# Designing a minibinder against a Rhodobacterales polyketide cyclase

The target is a polyketide cyclase from Rhodobacterales. Its site combines a loop rich in histidine and glycine, a short phenylalanine-bearing loop, and largely nonpolar patches on two helices. The binder is a helical protein of 85 residues. None of these designs has been made or assayed, so every structure and binding effect is computed.

Target sequence: MRNMKPLTTLLASGALMMTAATAALANDAVQTIREFYAVADARPMDAKAVRSYFADAFIDHDGHHNGSHADAVAGVYGALADGAPDSRHDLAMVLPSGEDKAIVYWRYKGTNTNNLFGMPSTDPARAFDIAGIEIFTVQDGKITEMRHVEEIAKLVETLTGEQ

Starting binder: MDDIRELISMLKKAGDDDILRDLIELLEKALKSAESEDEEISEEDRKEFSRYLTSNFPYIRAALGNIGSEELQEIFFRVYKRYAR

This is the structural model for those sequences.
């Protein structure tokens, strides 16, 4: 126990300080995705930082729209931060898949305090806890592709149904 | 089908947005299907419509939020609840 605290320099110092310095670890899909969710869940949310995790040519394979997929997905994170400022993604699993993918199972938790996705907030505000699975492709430290499912119907029912 | 026509009319007035334009195209396809099916969307088209609304719900809601129209959000939500799932 006695060498654990000074070893923020040693325990963490070898790996953690050098992790930020190594390009291979910075480009690890799992690490990139963990950093991304930390930024997306930060409050106030830095919209430019969130957008910067997505390549300009990013494709959401489960989204069917014209225009920039990267701008659109950044807009979603903005809407989440605005509607439910206390919300966060609890990353239950973040698994590598092949050379360039990360698979995330999360629970997205928060309270609808500001009309999340246009669903009127109530007094007291309704809490939500929904699961999601996302498969990210990460190349050169940026998200280039996503496939995903989330419990959207449960979210809508929780926030707009009878209690 | 009147709720879909009302939504299209309001979306067209709301301005130029890529996500909302794609939504208009989907809604117009649903109306065309209903005109061919005695004012009802075919089962196959309804399933496609439901899947699109569910998969794009966050994108559509974020785009609608930028407009700030409570009426437009409410009308979309009625369409979503009727046809999604």
């Amino acid at each position: 126990m006695r060498n654990m605290k000074p070893l923020t320099t040693l325990l963490a110092s070898g790996a953690l300080m050098m992790t930020a310095a190594t390009a291979a670890l910075a480009n690890d899909a799992v690490q990139t995705i963990r950093e991304f969710y930390a930024v997306a869940d930060a409050r106030p949310m830095d919209a430019k930082a969130v957008r910067s995790y997505f390549a300009d040519a990013f494709i959401d394979h489960d989204g069917h729209h014209n225009g920039s997929h990267a701008d659109a997905v950044a807009g979603v994170y903005g809407a989440l931060a605005d509607g439910a400022p206390d919300s966060r993604h609890d990353l239950a699993m973040v698994l590598p898949s092949g050379e360039d993918k990360a698979i995330v199972y999360w629970r997205y938790k928060g309270t609808n305090t500001n009309n999340l996705f246009g669903m009127p907030s109530t007094d007291p505000a309704r809490a939500f806890d929904i699961a999601g699975i996302e498969i990210f492709t990460v190349q050169d430290g940026k998200i280039t592709e996503m496939r995903h499912v989330e419990e959207i119907a449960k979210l809508v029912e929780t926030l707009t149904g009878e209690q | 089908m009147d709720d879909i026509r009302e939504l299209i009319s309001m979306l067209k007035k709301a301005g130029d947005d890529d996500i909302l334009r794609d939504l208009i195209e989907l809604l117009e396809k649903a109306l065309k299907s209903a005109e061919s099916e005695d004012e009802e969307i075919s089962e196959e088209d309804r399933k496609e419509f439901s899947r699109y609304l569910t998969s794009n719900f966050p994108y559509i809601r974020a785009a609608l939020g930028n407009i700030g129209s409570e009426e437009l959000q409410e009308i979309f939500f009625r369409v979503y609840k009727r046809y999604a799932r």

Binder helix 2 lies along the target's histidine loop, D60 to G67. Helix 3 runs from that loop across target V76 and F117, and helix 4 meets target M119, V156 and T160. Each variant carries one mutation and is compared with the parent sequence, the best design up to that point.

## Along the histidine loop

Binder D22 rests against target H65 and N66 and hydrogen bonds to N66 and its backbone. With D22→E, computed binding goes down. The glutamate bonds to the backbone of both residues but loses its other contacts with N66. The charge is the same, so the extra length is the likely problem.

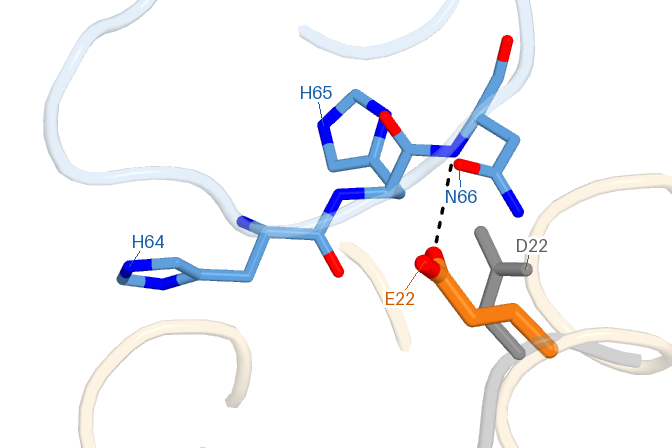
D22→E beside target H64, H65 and N66, with the old side chain gray, the new one orange and target residues blue. In every panel, a dashed line is a polar contact in that particular model; some don't hold up in repeat predictions, and the text doesn't count them.

Y59→F removes the hydroxyl from a helix 3 tyrosine that hydrogen bonds to target D60 and nestles among G63, H65, A72, V73 and V76. The calculation strongly disfavors it and yields no reliable binding mode. Since the ring remains, the bond to D60 is probably what anchors this residue.

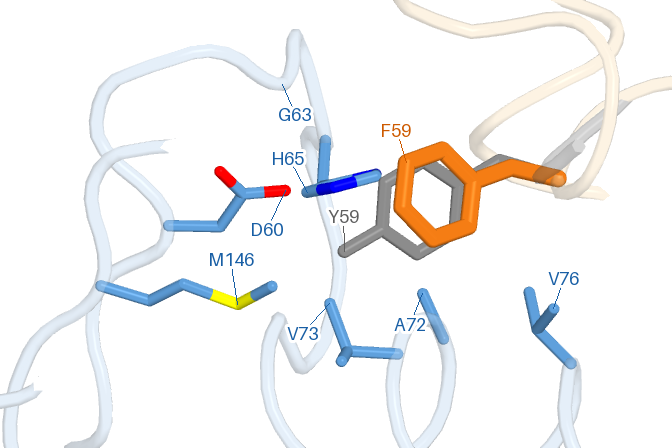
Y59→F among target D60, G63, H65, A72, V73 and V76.

D22→T puts a short, branched side chain in place of the aspartate that bonds to target N66. This variant ranks far lower, and its position on the target is uncertain. Threonine branches close to the backbone, which suits helices poorly and may crowd the target loop.

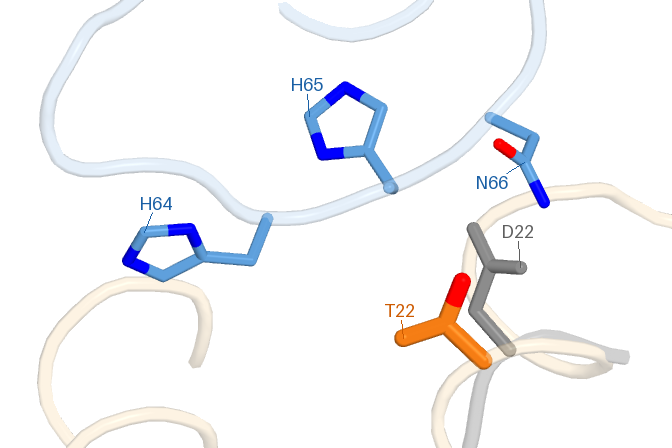
D22→T, overlaid on the parent's pose, with target H64, H65 and N66.

D22→S replaces the same aspartate, against target H65 and N66, with a small hydroxyl side chain. Computed binding goes up, and this becomes the parent sequence. Serine keeps the H65 contact and the hydrogen bonds to N66, while binder K81 trades its bond to target T160 for a salt bridge with E162. Taken with glutamate and threonine, this suggests that position 22 suits a short, unbranched polar group.

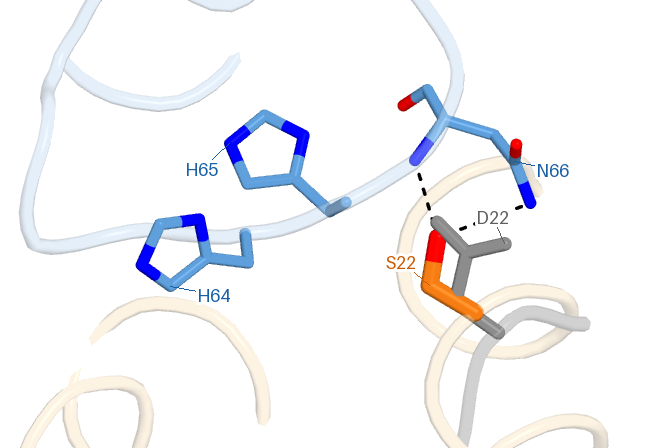
D22→S beside target H64, H65 and N66.

Binder D18, a turn earlier in helix 2, lies against target N66 and G67. D18→S is predicted to destabilize the complex. Serine only grazes those residues, and both the K81 salt bridge and a hydrogen bond from binder Y52 to the target H64 backbone disappear. It is probably too short to span the gap.

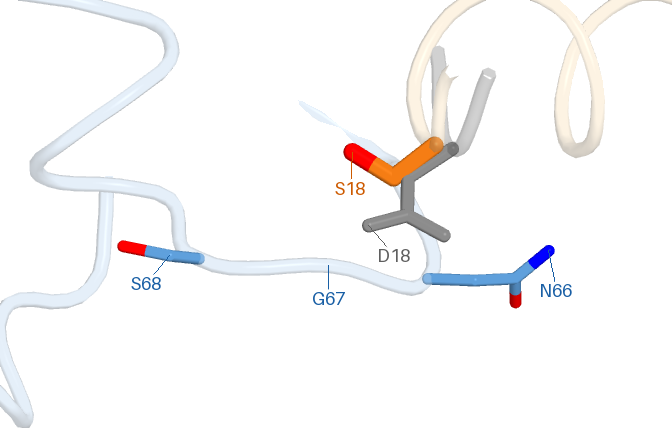
D18→S near target N66, G67 and S68.

S55→E changes a helix 3 serine that just brushes target D62. The variant ranks much lower, with no dependable model of the complex. A longer, negatively charged side chain beside an aspartate plausibly brings both repulsion and crowding.

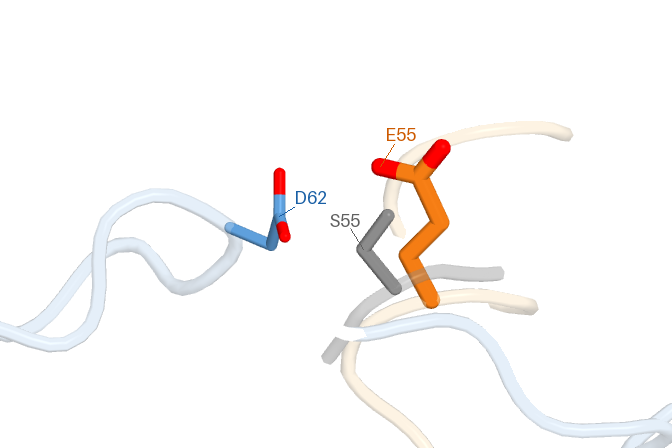
S55→E next to target D62.

## Around F117 and the target's C-terminal helix

Binder T54 makes only glancing contact with target I152. T54→N is favored by the calculation and joins S22 in the parent sequence. The asparagine lightly touches I152 and A153. Nearby, binder F77 shifts from target T160 toward G118, and K81 leaves E162 to bond with T160 again. So little direct contact does not explain the gain, which may come from a small change in how the helices settle.

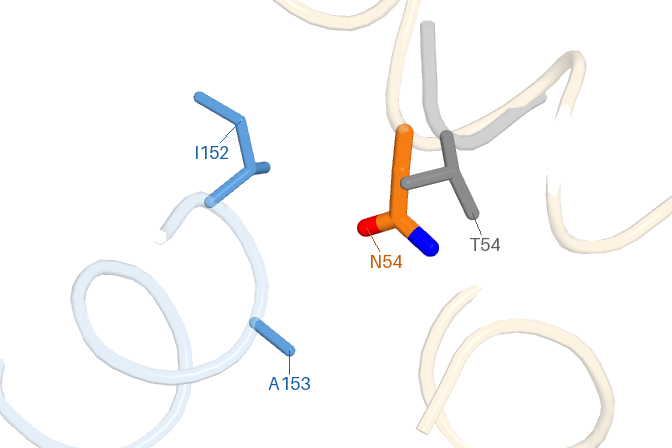
T54→N near target I152 and A153.

R61→A truncates a binder arginine that lies against target F117 and hydrogen bonds to its backbone. Computed binding falls sharply, and the binder cannot be placed with confidence. Alanine has neither the reach nor the side-chain donor to make that bond, which likely helps hold helix 3 to this loop.

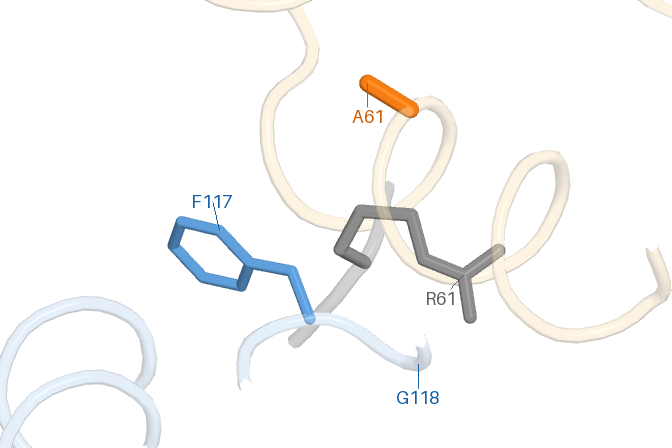
R61→A, overlaid on the parent's pose, with target F117 and G118.

R85, the binder's last residue, has no lasting contact with the target. R85→K is predicted to destabilize the complex greatly. The lysine keeps the positive charge and is just as detached, so the contacts offer no explanation.

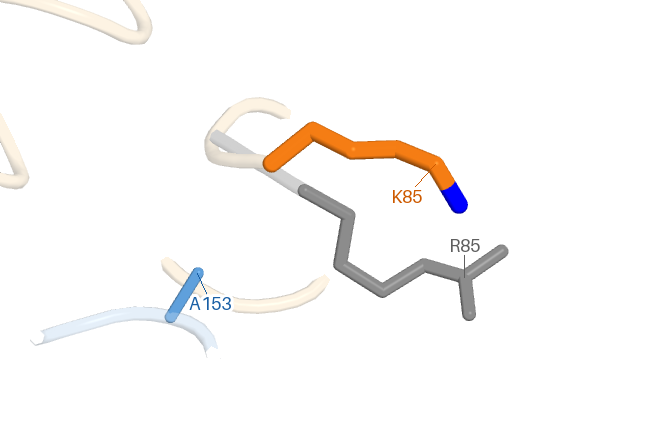
R85→K with target A153.

In the parent sequence, Y80 on helix 4 covers target I152 and V156 and hydrogen bonds to the backbone of A153. Y80→F ranks far lower. The ring still covers both nonpolar residues, but the hydrogen bond is gone. Binder A62 also loses target V76, while F57 gains M119. The hydroxyl seems to fix the ring in a way that packing alone cannot.

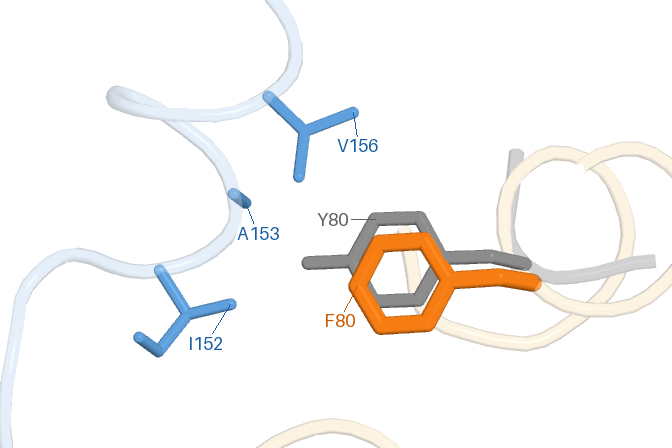
Y80→F against target I152, A153 and V156.

F77→M swaps the binder ring that sits on target G118, M119 and V156 for a flexible nonpolar chain. Computed binding is essentially unchanged, and the parent sequence keeps F77. Methionine touches only M119, which binder F57 now also reaches, and binder A62 loses target V76. The added F57 contact may offset some of the loss.

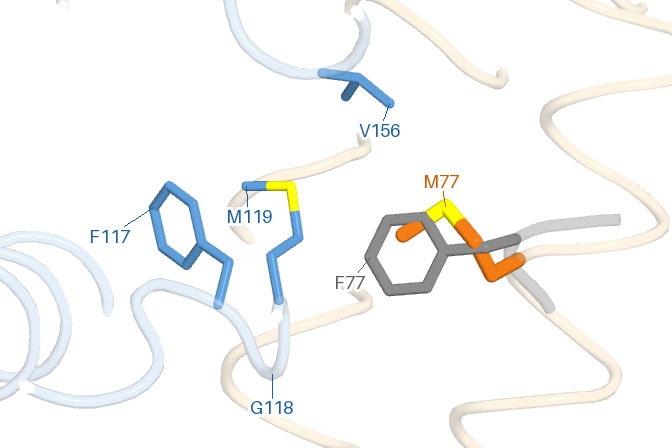
F77→M among target F117, G118, M119 and V156.

Binder Q73, earlier in helix 4, skims target G118. The calculation heavily disfavors Q73→Y and finds no convincing docked arrangement. A rigid aromatic ring may simply have no room beside this loop.

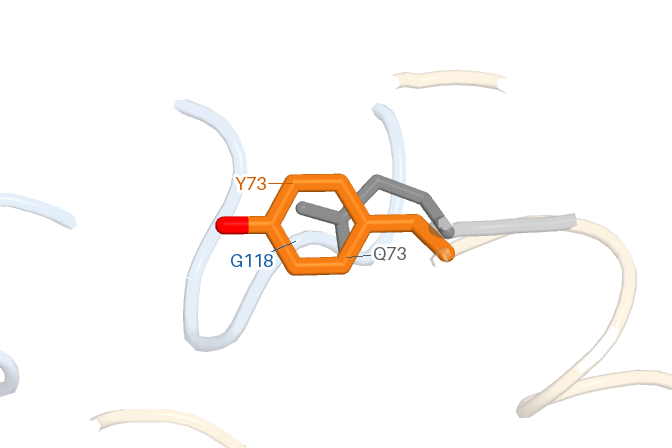
Q73→Y near target G118.

## Across helices 3 and 4

Binder N56 sits against target G63 and hydrogen bonds to the backbone of D62 and H64. N56→Q sends computed binding far down. Glutamine keeps both bonds and adds packing against target H64, and binder F57 gains M119. However, binder S22, Y52 and Y59 each lose a contact with the histidine loop. The longer side chain probably makes its own bonds at the cost of displacing its neighbors.

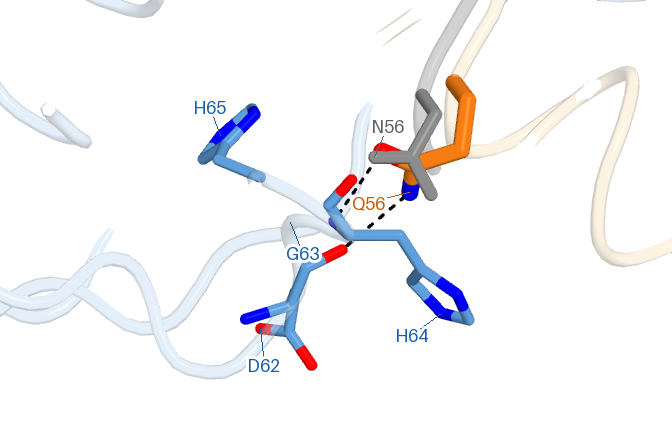
N56→Q along target D62, G63, H64 and H65.

A62→G removes the binder methyl group that rests on target V76. The mutation is predicted to destabilize the complex. Glycine makes no sustained contact, binder P58 loses target I152, and the hydrogen bonds along the histidine loop rearrange. Lost packing and a more flexible helix may both contribute.

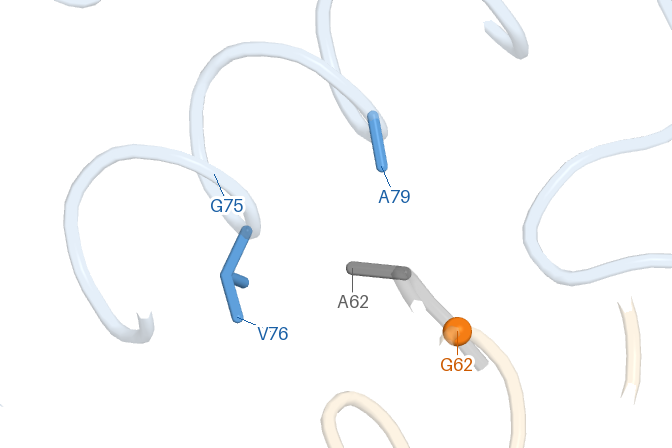
A62→G facing target G75, V76 and A79.

Binder K81 hydrogen bonds to target T160. K81→V ranks much lower and leaves the binding mode unresolved. Valine is short, branched and nonpolar, so it presumably cannot serve either T160 or E162, the partners that lysine finds in different models.

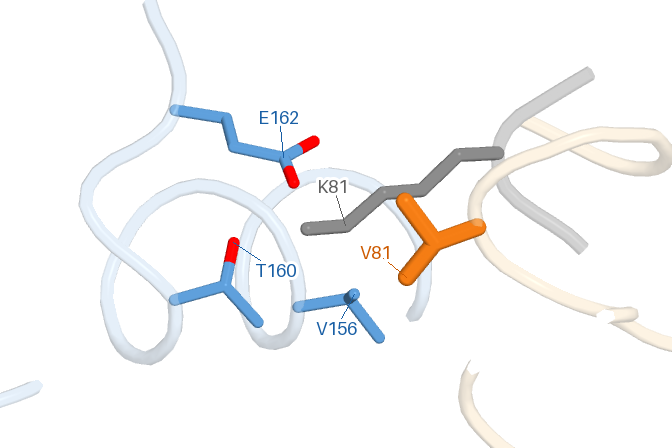
K81→V near target V156, T160 and E162.

Y80→S keeps a hydroxyl but removes the binder ring that covers target I152 and V156 and carries the bond to A153. Computed binding drops steeply, with no trustworthy placement of the binder. Serine likely falls short of the A153 backbone. Together with the phenylalanine variant, this suggests that both ring and hydroxyl are needed.

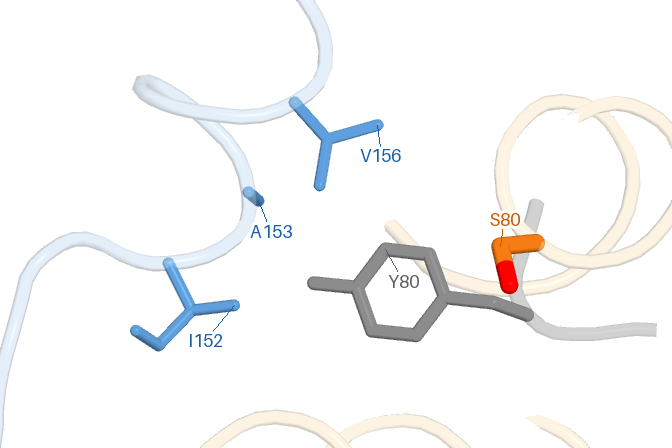
Y80→S with target I152, A153 and V156.

S55→T adds a methyl group to a binder serine that, in the current parent sequence, sits snugly against target D62. The calculation strongly disfavors it. Threonine keeps that contact, and binder F77 slides from target G118 to T160, changes that hardly explain so large a loss. Glutamate also fares badly here, so space may be tight.

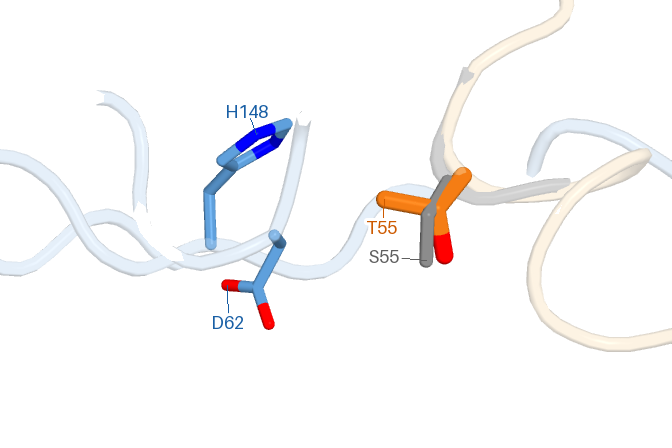
S55→T near target D62 and H148.

## The resulting interface

The best design carries D22→S and T54→N. It ranks far higher than the starting binder, and its interface is predicted with confidence.

Final sequence: MDDIRELISMLKKAGDDDILRSLIELLEKALKSAESEDEEISEEDRKEFSRYLNSNFPYIRAALGNIGSEELQEIFFRVYKRYAR

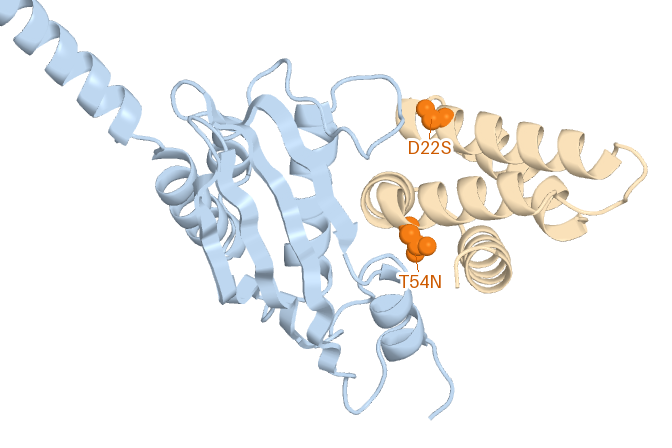
The final complex, with the target pale blue, the binder pale orange and the side chains that differ from the start as orange spheres.

At the histidine loop, the predictions favor polar groups of exactly the right reach. Binder Y59 offers its hydroxyl to target D60, N56 and Y52 bond to the loop backbone, and S22 bonds to N66. Aspartate is preferred over serine at binder position 18, and serine over the larger residues tried at 55.

On the nonpolar surface, binder F57, P58 and A62 together cover target V76, F117, I152 and V156, and position 77 accepts phenylalanine or methionine. The calculations favor polar anchors around this patch: binder R61 to the target F117 backbone, Y80 to the A153 backbone, and K81 to T160. They also prefer asparagine to threonine at 54 and arginine to lysine at 85, for reasons the contacts leave unclear.

The predictions argue against removing either anchoring tyrosine's hydroxyl, lengthening binder residues 22 or 56, and placing branched side chains at 22, 55 or 81. They likewise disfavor an acid at 55, glycine at 62 and a bulky ring at 73.